# Variants of a minibinder against cell division protein ZapA

Target, ZapA: MATVTIDINGRPYQVGCADGQEERVRILARQFDAHVRSVAGDVGQVGDLRLFLMAALMLADELHEARGKAQNSPSPAAPASASSDGVAEALNAVAARIEKIVQDI

Starting binder: SSEREFFRRGVEVFGQLDDPDVAYIFGAAFGNEVKDEDPELRERVKEIARRKMEATGDPTAKEMYRAIIRFLN

Structure prediction before any mutation:
Amino acid sequence: MATVTIDINGRPYQVGCADGQEERVRILARQFDAHVRSVAGDVGQVGDLRLFLMAALMLADELHEARGKAQNSPSPAAPASASSDGVAEALNAVAARIEKIVQDI
Amino acid sequence: SSEREFFRRGVEVFGQLDDPDVAYIFGAAFGNEVKDEDPELRERVKEIARRKMEATGDPTAKEMYRAIIRFLN
Repeated sequence: MATVTIDINGRPYQVGCADGQEERVRILARQFDAHVRSVAGDVGQVGDLRLFLMAALMLADELHEARGKAQNSPSPAAPASASSDGVAEALNAVAARIEKIVQDI
Repeated sequence: SSEREFFRRGVEVFGQLDDPDVAYIFGAAFGNEVKDEDPELRERVKEIARRKMEATGDPTAKEMYRAIIRFLN
């Protein structure tokens, strides 16, 4: 196990990762930090854990869209709850709640 | 305060994340944030990471989830 120090929204975090994965962790952390900082700019002064939750949902949506485009999005009208499609729909619903929270500020 | 409710939702979101990269970075950062503040949620994060480690066939993902667990010990 290796330990990597990453910066999220101006705070350092030490995380464990598999040996040899340190650079991948730094790349993922940079993407995650960008989403955390974007949300922080939109919603103002909220707790770090709320920012982390919102940023994870945005990152999940971004990766899902990128993979869907690569696969030609064969999107049957499947129910929301049984597959990775169900997770994506749940994440979209939470993203819509985040947008509503921003508007209420 | 509904802050603890948000933290419980964070645990549920972690369990629902299928992409190993997203699940790892969220689980590692979220687990680090709660490890000293909320031992109950820390143990929940470890349990979920263990289930993901056992469920994946990807050796790299297994090691990444194991690293989350070991770091939170």

All structures and binding effects described here are computed, not measured.

(1) Consider Y24→V. In helix 2 of the starting binder, the first parent, Y24 hydrogen-bonds to the backbone of target G16 and rests against target V25. The swap lowers predicted affinity, and the parent stays. The mutant cannot be placed reliably on the target, but valine lacks both the hydroxyl and the reach of tyrosine, which probably accounts for the loss.

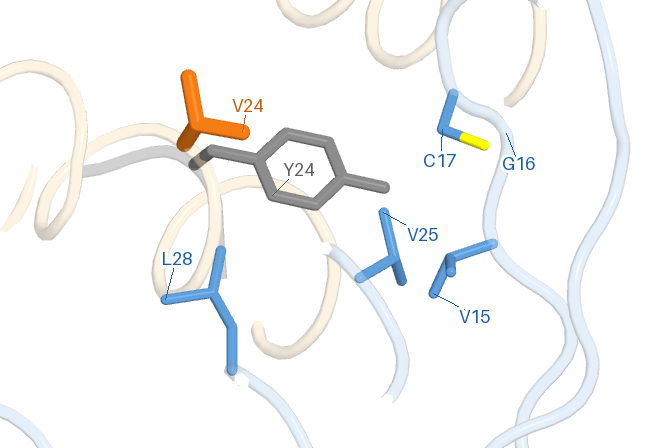
Y24→V laid onto the parent's pose, with the old side chain gray, the new one orange and target V15, G16, C17, V25 and L28 blue. Here and below, any dashes link polar atoms that lie close in one sampled model; the text counts only contacts that most of the models share.

(2) F71→I replaces a helix 4 ring that lies along target strand residues Q14, V15 and G16. The predicted consequence is weakened binding, and the swap is dropped. The new contacts are uncertain; a shorter, branched side chain may cover this stretch of strand less well than a flat ring.

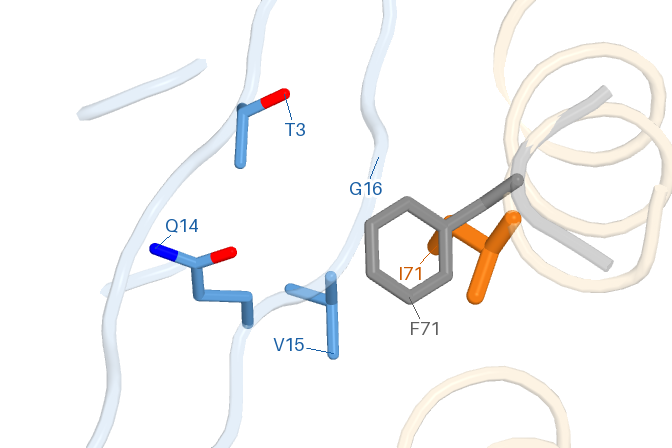
F71→I on the parent's pose, beside target T3, Q14, V15 and G16.

(3) A67→I enlarges a helix 4 residue that touches target M1, G16 and C17. Predicted affinity for this mutant goes down, so alanine stays. No dependable binding geometry emerges. The helix may approach the target so closely here that little more than a methyl group fits.

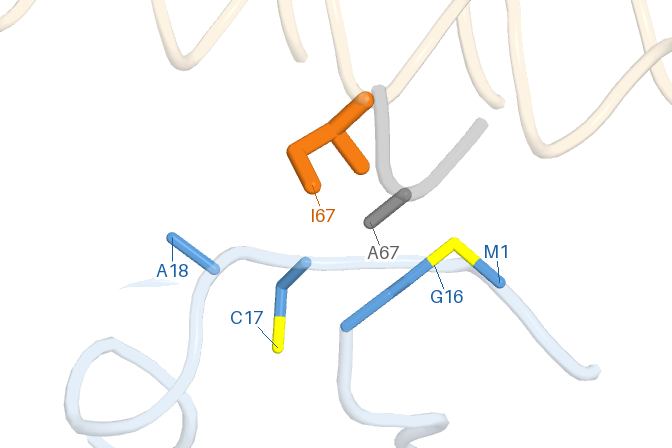
A67→I with target M1, G16, C17 and A18.

(4) Y24→L puts leucine in place of the tyrosine that contacts target V25 and hydrogen-bonds to the target G16 backbone. For this binder, the swap is predicted to hinder binding and is not kept. The pose is unresolved. Since leucine and valine both fall short, aliphatic bulk seems a poor substitute for the ring, its hydroxyl or both.

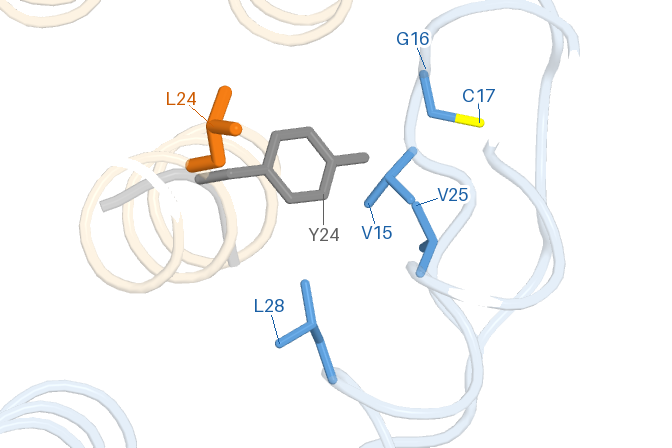
Y24→L on the parent's pose, near target G16, C17 and V25.

(5) Consider D21→L, which removes a helix 2 aspartate that forms a salt bridge with target R24 and touches target L28. Relative to the parent, computed affinity is lowered, and the aspartate stays. The mutant's placement is uncertain, but any hydrophobic gain near target L28 apparently fails to repay the lost charge pair.

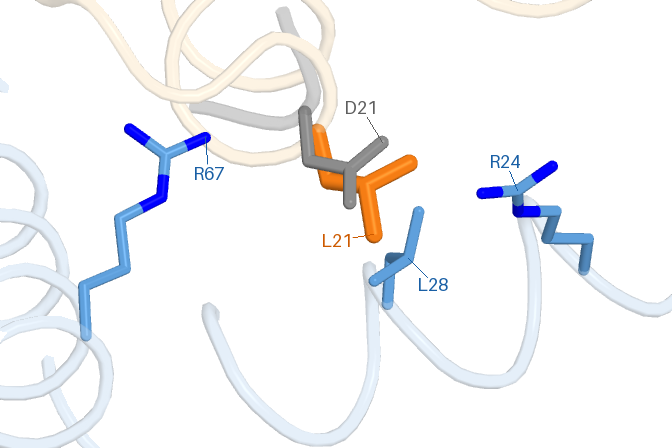
D21→L with target R24, L28 and R67.

(6) D21→K/F26→V reverses the charge paired with target R24 and shrinks a helix 2 side chain seated against target F52, L53 and A56. The modelled consequence is weakened binding, and neither swap is kept. There is no reliable structure to inspect. Repulsion from the arginine and lost hydrophobic packing are both plausible, and this mutant does not separate them.

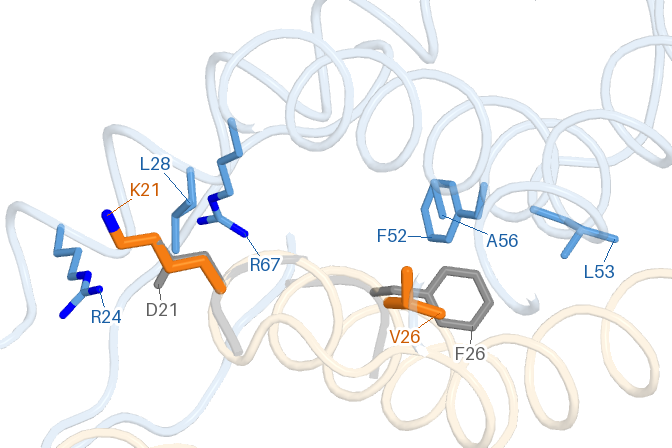
D21→K/F26→V on the parent's pose, with target R24, L28, F52, L53 and A56.

(7) A29→G removes the helix 2 methyl group that touches target F52. Predicted affinity goes down, leaving the parent unchanged. The mutant's contacts cannot be assigned. Glycine offers no side chain to the target ring and tends to destabilize helices, either of which could contribute.

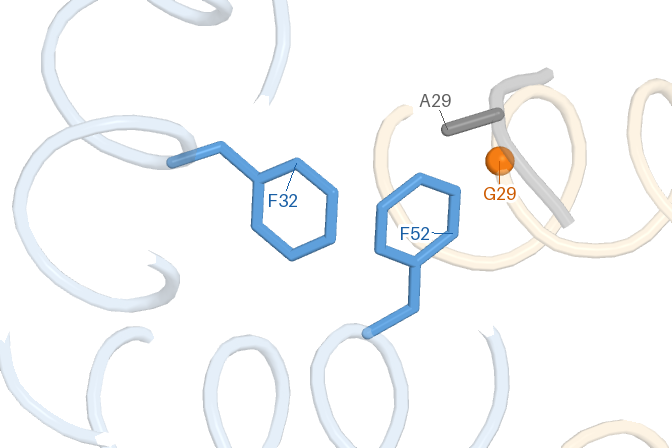
Binder A29→G on the parent's pose, facing target F32 and F52.

(8) F30→L trims a helix 2 residue that leans on target L49. For this binder, the swap is predicted to help binding, and the mutant becomes the parent. Binder L30 only grazes target L49, and binder V22 loses contact with target L63. These contacts do not explain the gain.

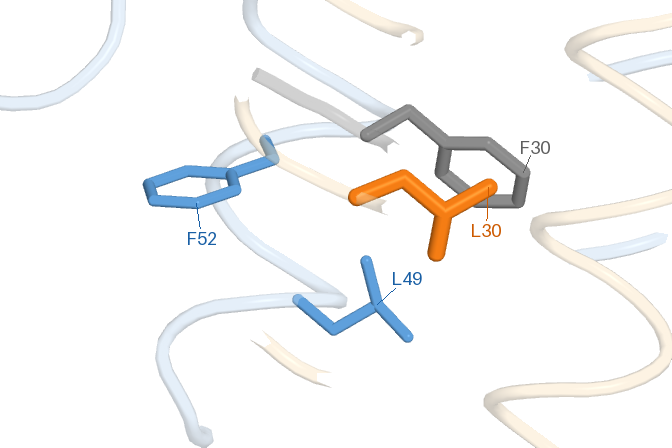
F30→L with target L49 and F52.

(9) Consider F71→R, at the ring that now lies against target Q14 and V15. Predicted affinity is sharply lowered, and phenylalanine stays. The mutant has no well-defined pose. Arginine is flexible and costly to bury, and given the isoleucine result, this strand surface seems to prefer an aromatic partner.

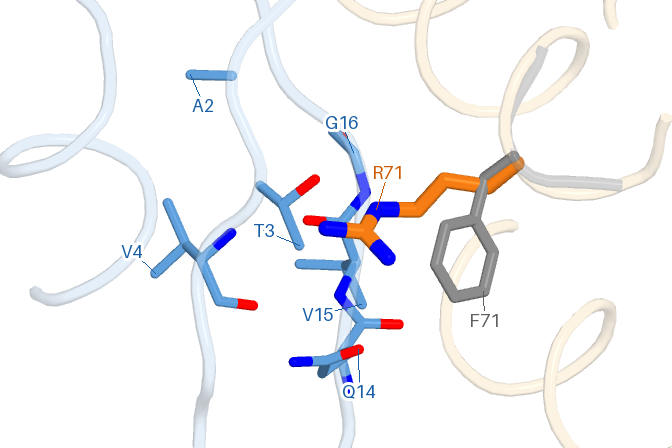
F71→R on the parent's pose, near target T3, Q14, V15 and G16.

(10) D21→W exchanges the aspartate that pairs with target R24 and touches target L28 for a large, neutral ring system. The computed consequence is greatly weakened binding, and the swap is discarded. Where the tryptophan would sit is unclear. Like leucine and lysine, it cannot form the salt bridge, and its bulk may add crowding.

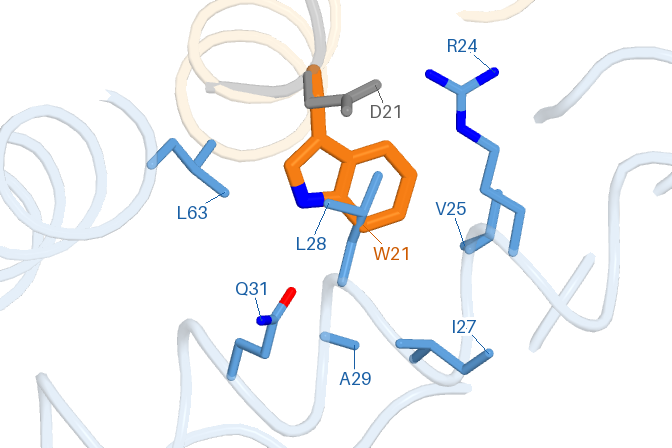
D21→W on the parent's pose, among target R24, V25, L28 and L63.

(11) A28→E/A67→I enlarges two binder alanines, the first touching target V15 and the second target M1, G16 and C17. Predicted affinity drops steeply, and both alanines stay. No trustworthy pose results. A carboxylate beside target V15 may add to the suspected crowding at binder position 67, but A28→E is not tested alone.

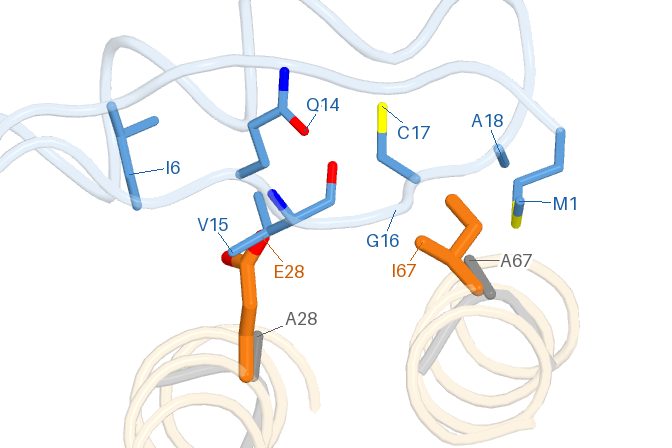
A28→E/A67→I on the parent's pose, with target M1, V15, G16 and C17.

(12) F26→K/L30→W alters the ring that meets target F52, L53 and A56 and the leucine that skims target L49. For this binder, the pair is expected to hinder binding severely and is not carried forward. The complex cannot be modelled with confidence. A charge in a hydrophobic patch, excess bulk at binder position 30, or both could be responsible.

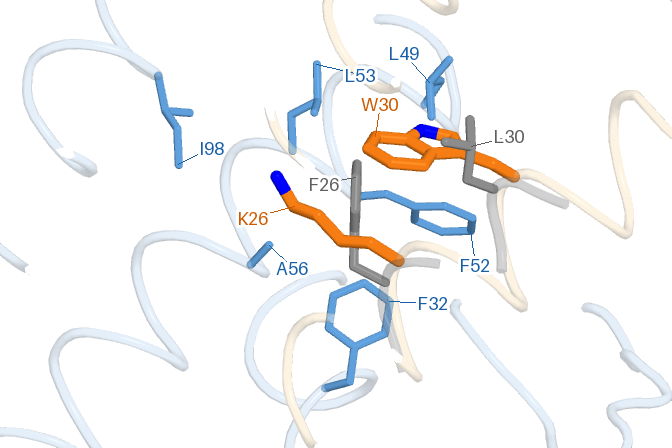
F26→K/L30→W on the parent's pose, with target F32, L49, F52, L53 and A56.

(13) Consider A29→L, at the binder alanine that touches only target F52. Predicted affinity is raised, and this mutant becomes the parent. The leucine keeps that contact and also reaches target I8, Y13 and F32. Elsewhere, binder D19 gains contact with target L63, while binder E33 loses its hydrogen bond to target Y13. The trend from glycine through alanine to leucine suggests a hydrophobic pocket that the smaller residues leave underfilled.

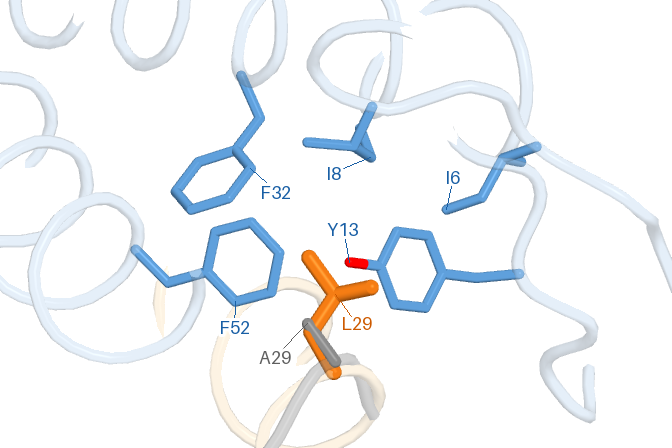
Binder A29→L with target I6, I8, Y13, F32 and F52.

(14) E63→K reverses the charge of a helix 4 residue in contact with target A18. The predicted consequence is roughly preserved binding, and the parent is retained. Lysine also touches target A18, while binder I25 loses contact with target A29. Neither side chain forms a salt bridge with the target, which may be why the sign of the charge matters little.

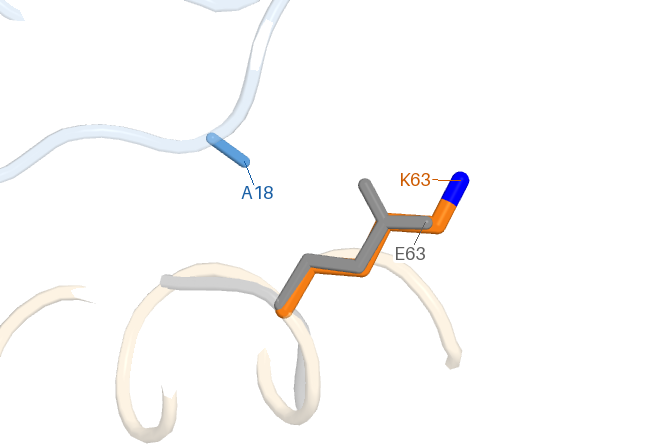
E63→K beside target A18.

(15) R9→Q/R70→F replaces two binder arginines, one in helix 1 against target I101 and one in helix 4 against target M1. Predicted affinity goes up, and both swaps enter the parent. Binder Q9 meets target V102, and binder F70 covers target M1 and A2. Binder R66 also picks up target M1, while binder M64 leaves target C17 and A18. Aromatic packing at the target's N-terminus or reduced positive charge may help, but neither swap can be credited alone.

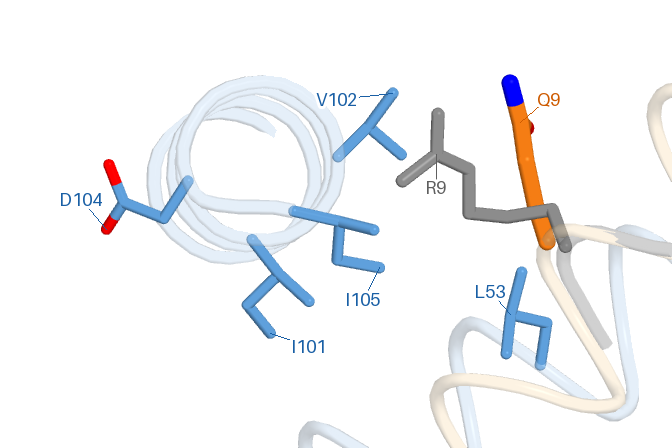
R9→Q, one swap of the pair, with target L53, I101, V102, D104 and I105.

(16) F26→T puts a small polar residue in place of the ring that contacts target F52, L53 and A56. For this binder, the swap is predicted to hinder binding and is set aside. Threonine reaches only target A56, and binder F71 loses contact with target V15. The likely cost is poorer coverage of the hydrophobic target helix, consistent with both double mutants that remove this ring.

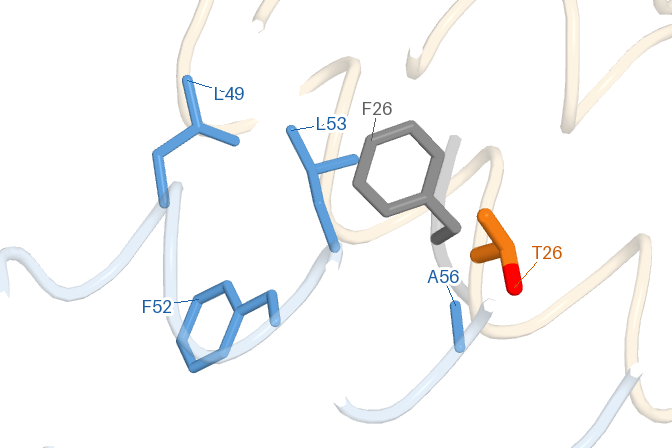
F26→T with target L49, F52, L53 and A56.

(17) Consider F6→L, at a helix 1 residue resting against target L49, R50 and L53. Relative to the parent, computed affinity is raised, and the swap is carried forward. Leucine retains target L49 and R50 but no longer reaches L53. It may fit more easily than the ring, though the contacts alone do not account for the improvement.

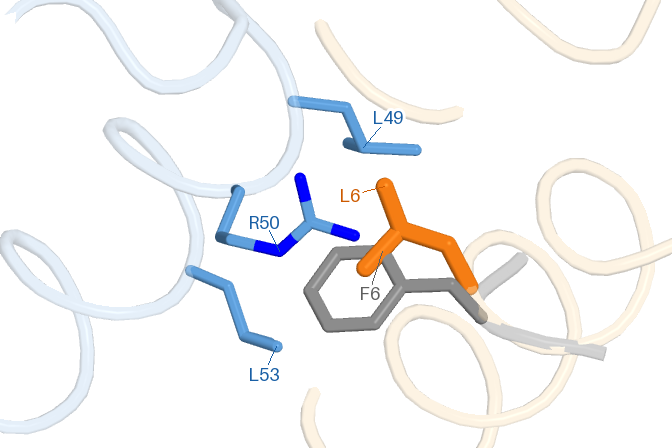
F6→L with target L49, R50 and L53.

(18) M64→I changes a helix 4 methionine that, in this parent, lies against target R24. The predicted consequence is much weaker binding, and methionine stays. Isoleucine makes only glancing contact with target R24; binder T60 also loses that residue, and binder A67 loses target M1. A shorter, β-branched side chain may disturb how helix 4 sits on the target.

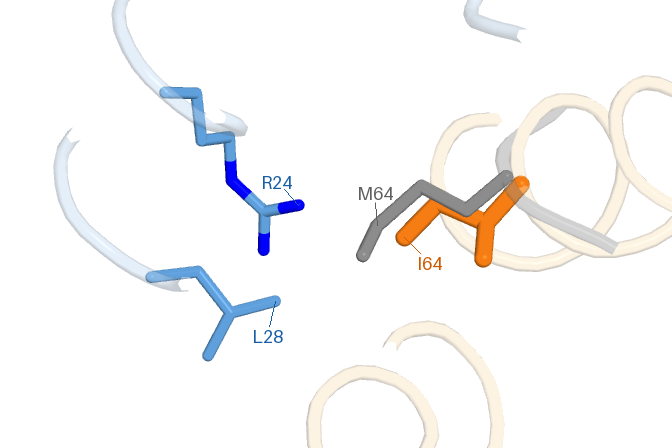
M64→I with target R24 and L28.

The best design overall is mutant 17, which carries F6→L/R9→Q/A29→L/F30→L/R70→F. It is predicted to bind far better than the starting binder, and its interface is modelled with confidence.

Final binder: SSERELFRQGVEVFGQLDDPDVAYIFGALLGNEVKDEDPELRERVKEIARRKMEATGDPTAKEMYRAIIFFLN

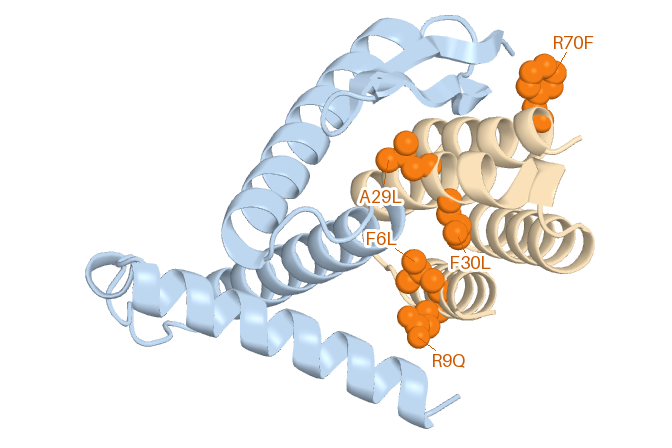
The whole final complex, with the target pale blue, the binder pale orange and side chains that differ from the start as orange spheres.

The predictions favor a binder whose helix 2 presents a hydrophobic face to ZapA. Binder position 26 does best with a large nonpolar ring against target L49, F52, L53 and A56, and position 29 with a leucine among target I8, Y13, F32 and F52. Binder F7, V13, V22 and I25 extend the nonpolar surface, although none is varied. Larger is not always better: at binder positions 6 and 30, both beside target L49, leucine is favored over phenylalanine.

Around this core, the predictions favor an acidic residue at binder position 21 to pair with target R24, and a tyrosine at binder position 24 to hydrogen-bond to the target G16 backbone. The final model also pairs binder D19 with target R67 and binder N32 with the target Q14 backbone, neither tested by a swap. On binder helix 4, the preferences are a flexible methionine at 64, a small residue at 67 and an aromatic ring at 71 along the target strand. Binder Q9 and F70 are supported only as a pair, and position 63 tolerates either charge.

The predictions argue against removing the binder's acid at 21 or its rings at 24, 26 and 71, placing glycine at 29, or introducing isoleucine at 64 or 67. Glutamate at binder position 28 is also suspect, on the evidence of a double mutant only.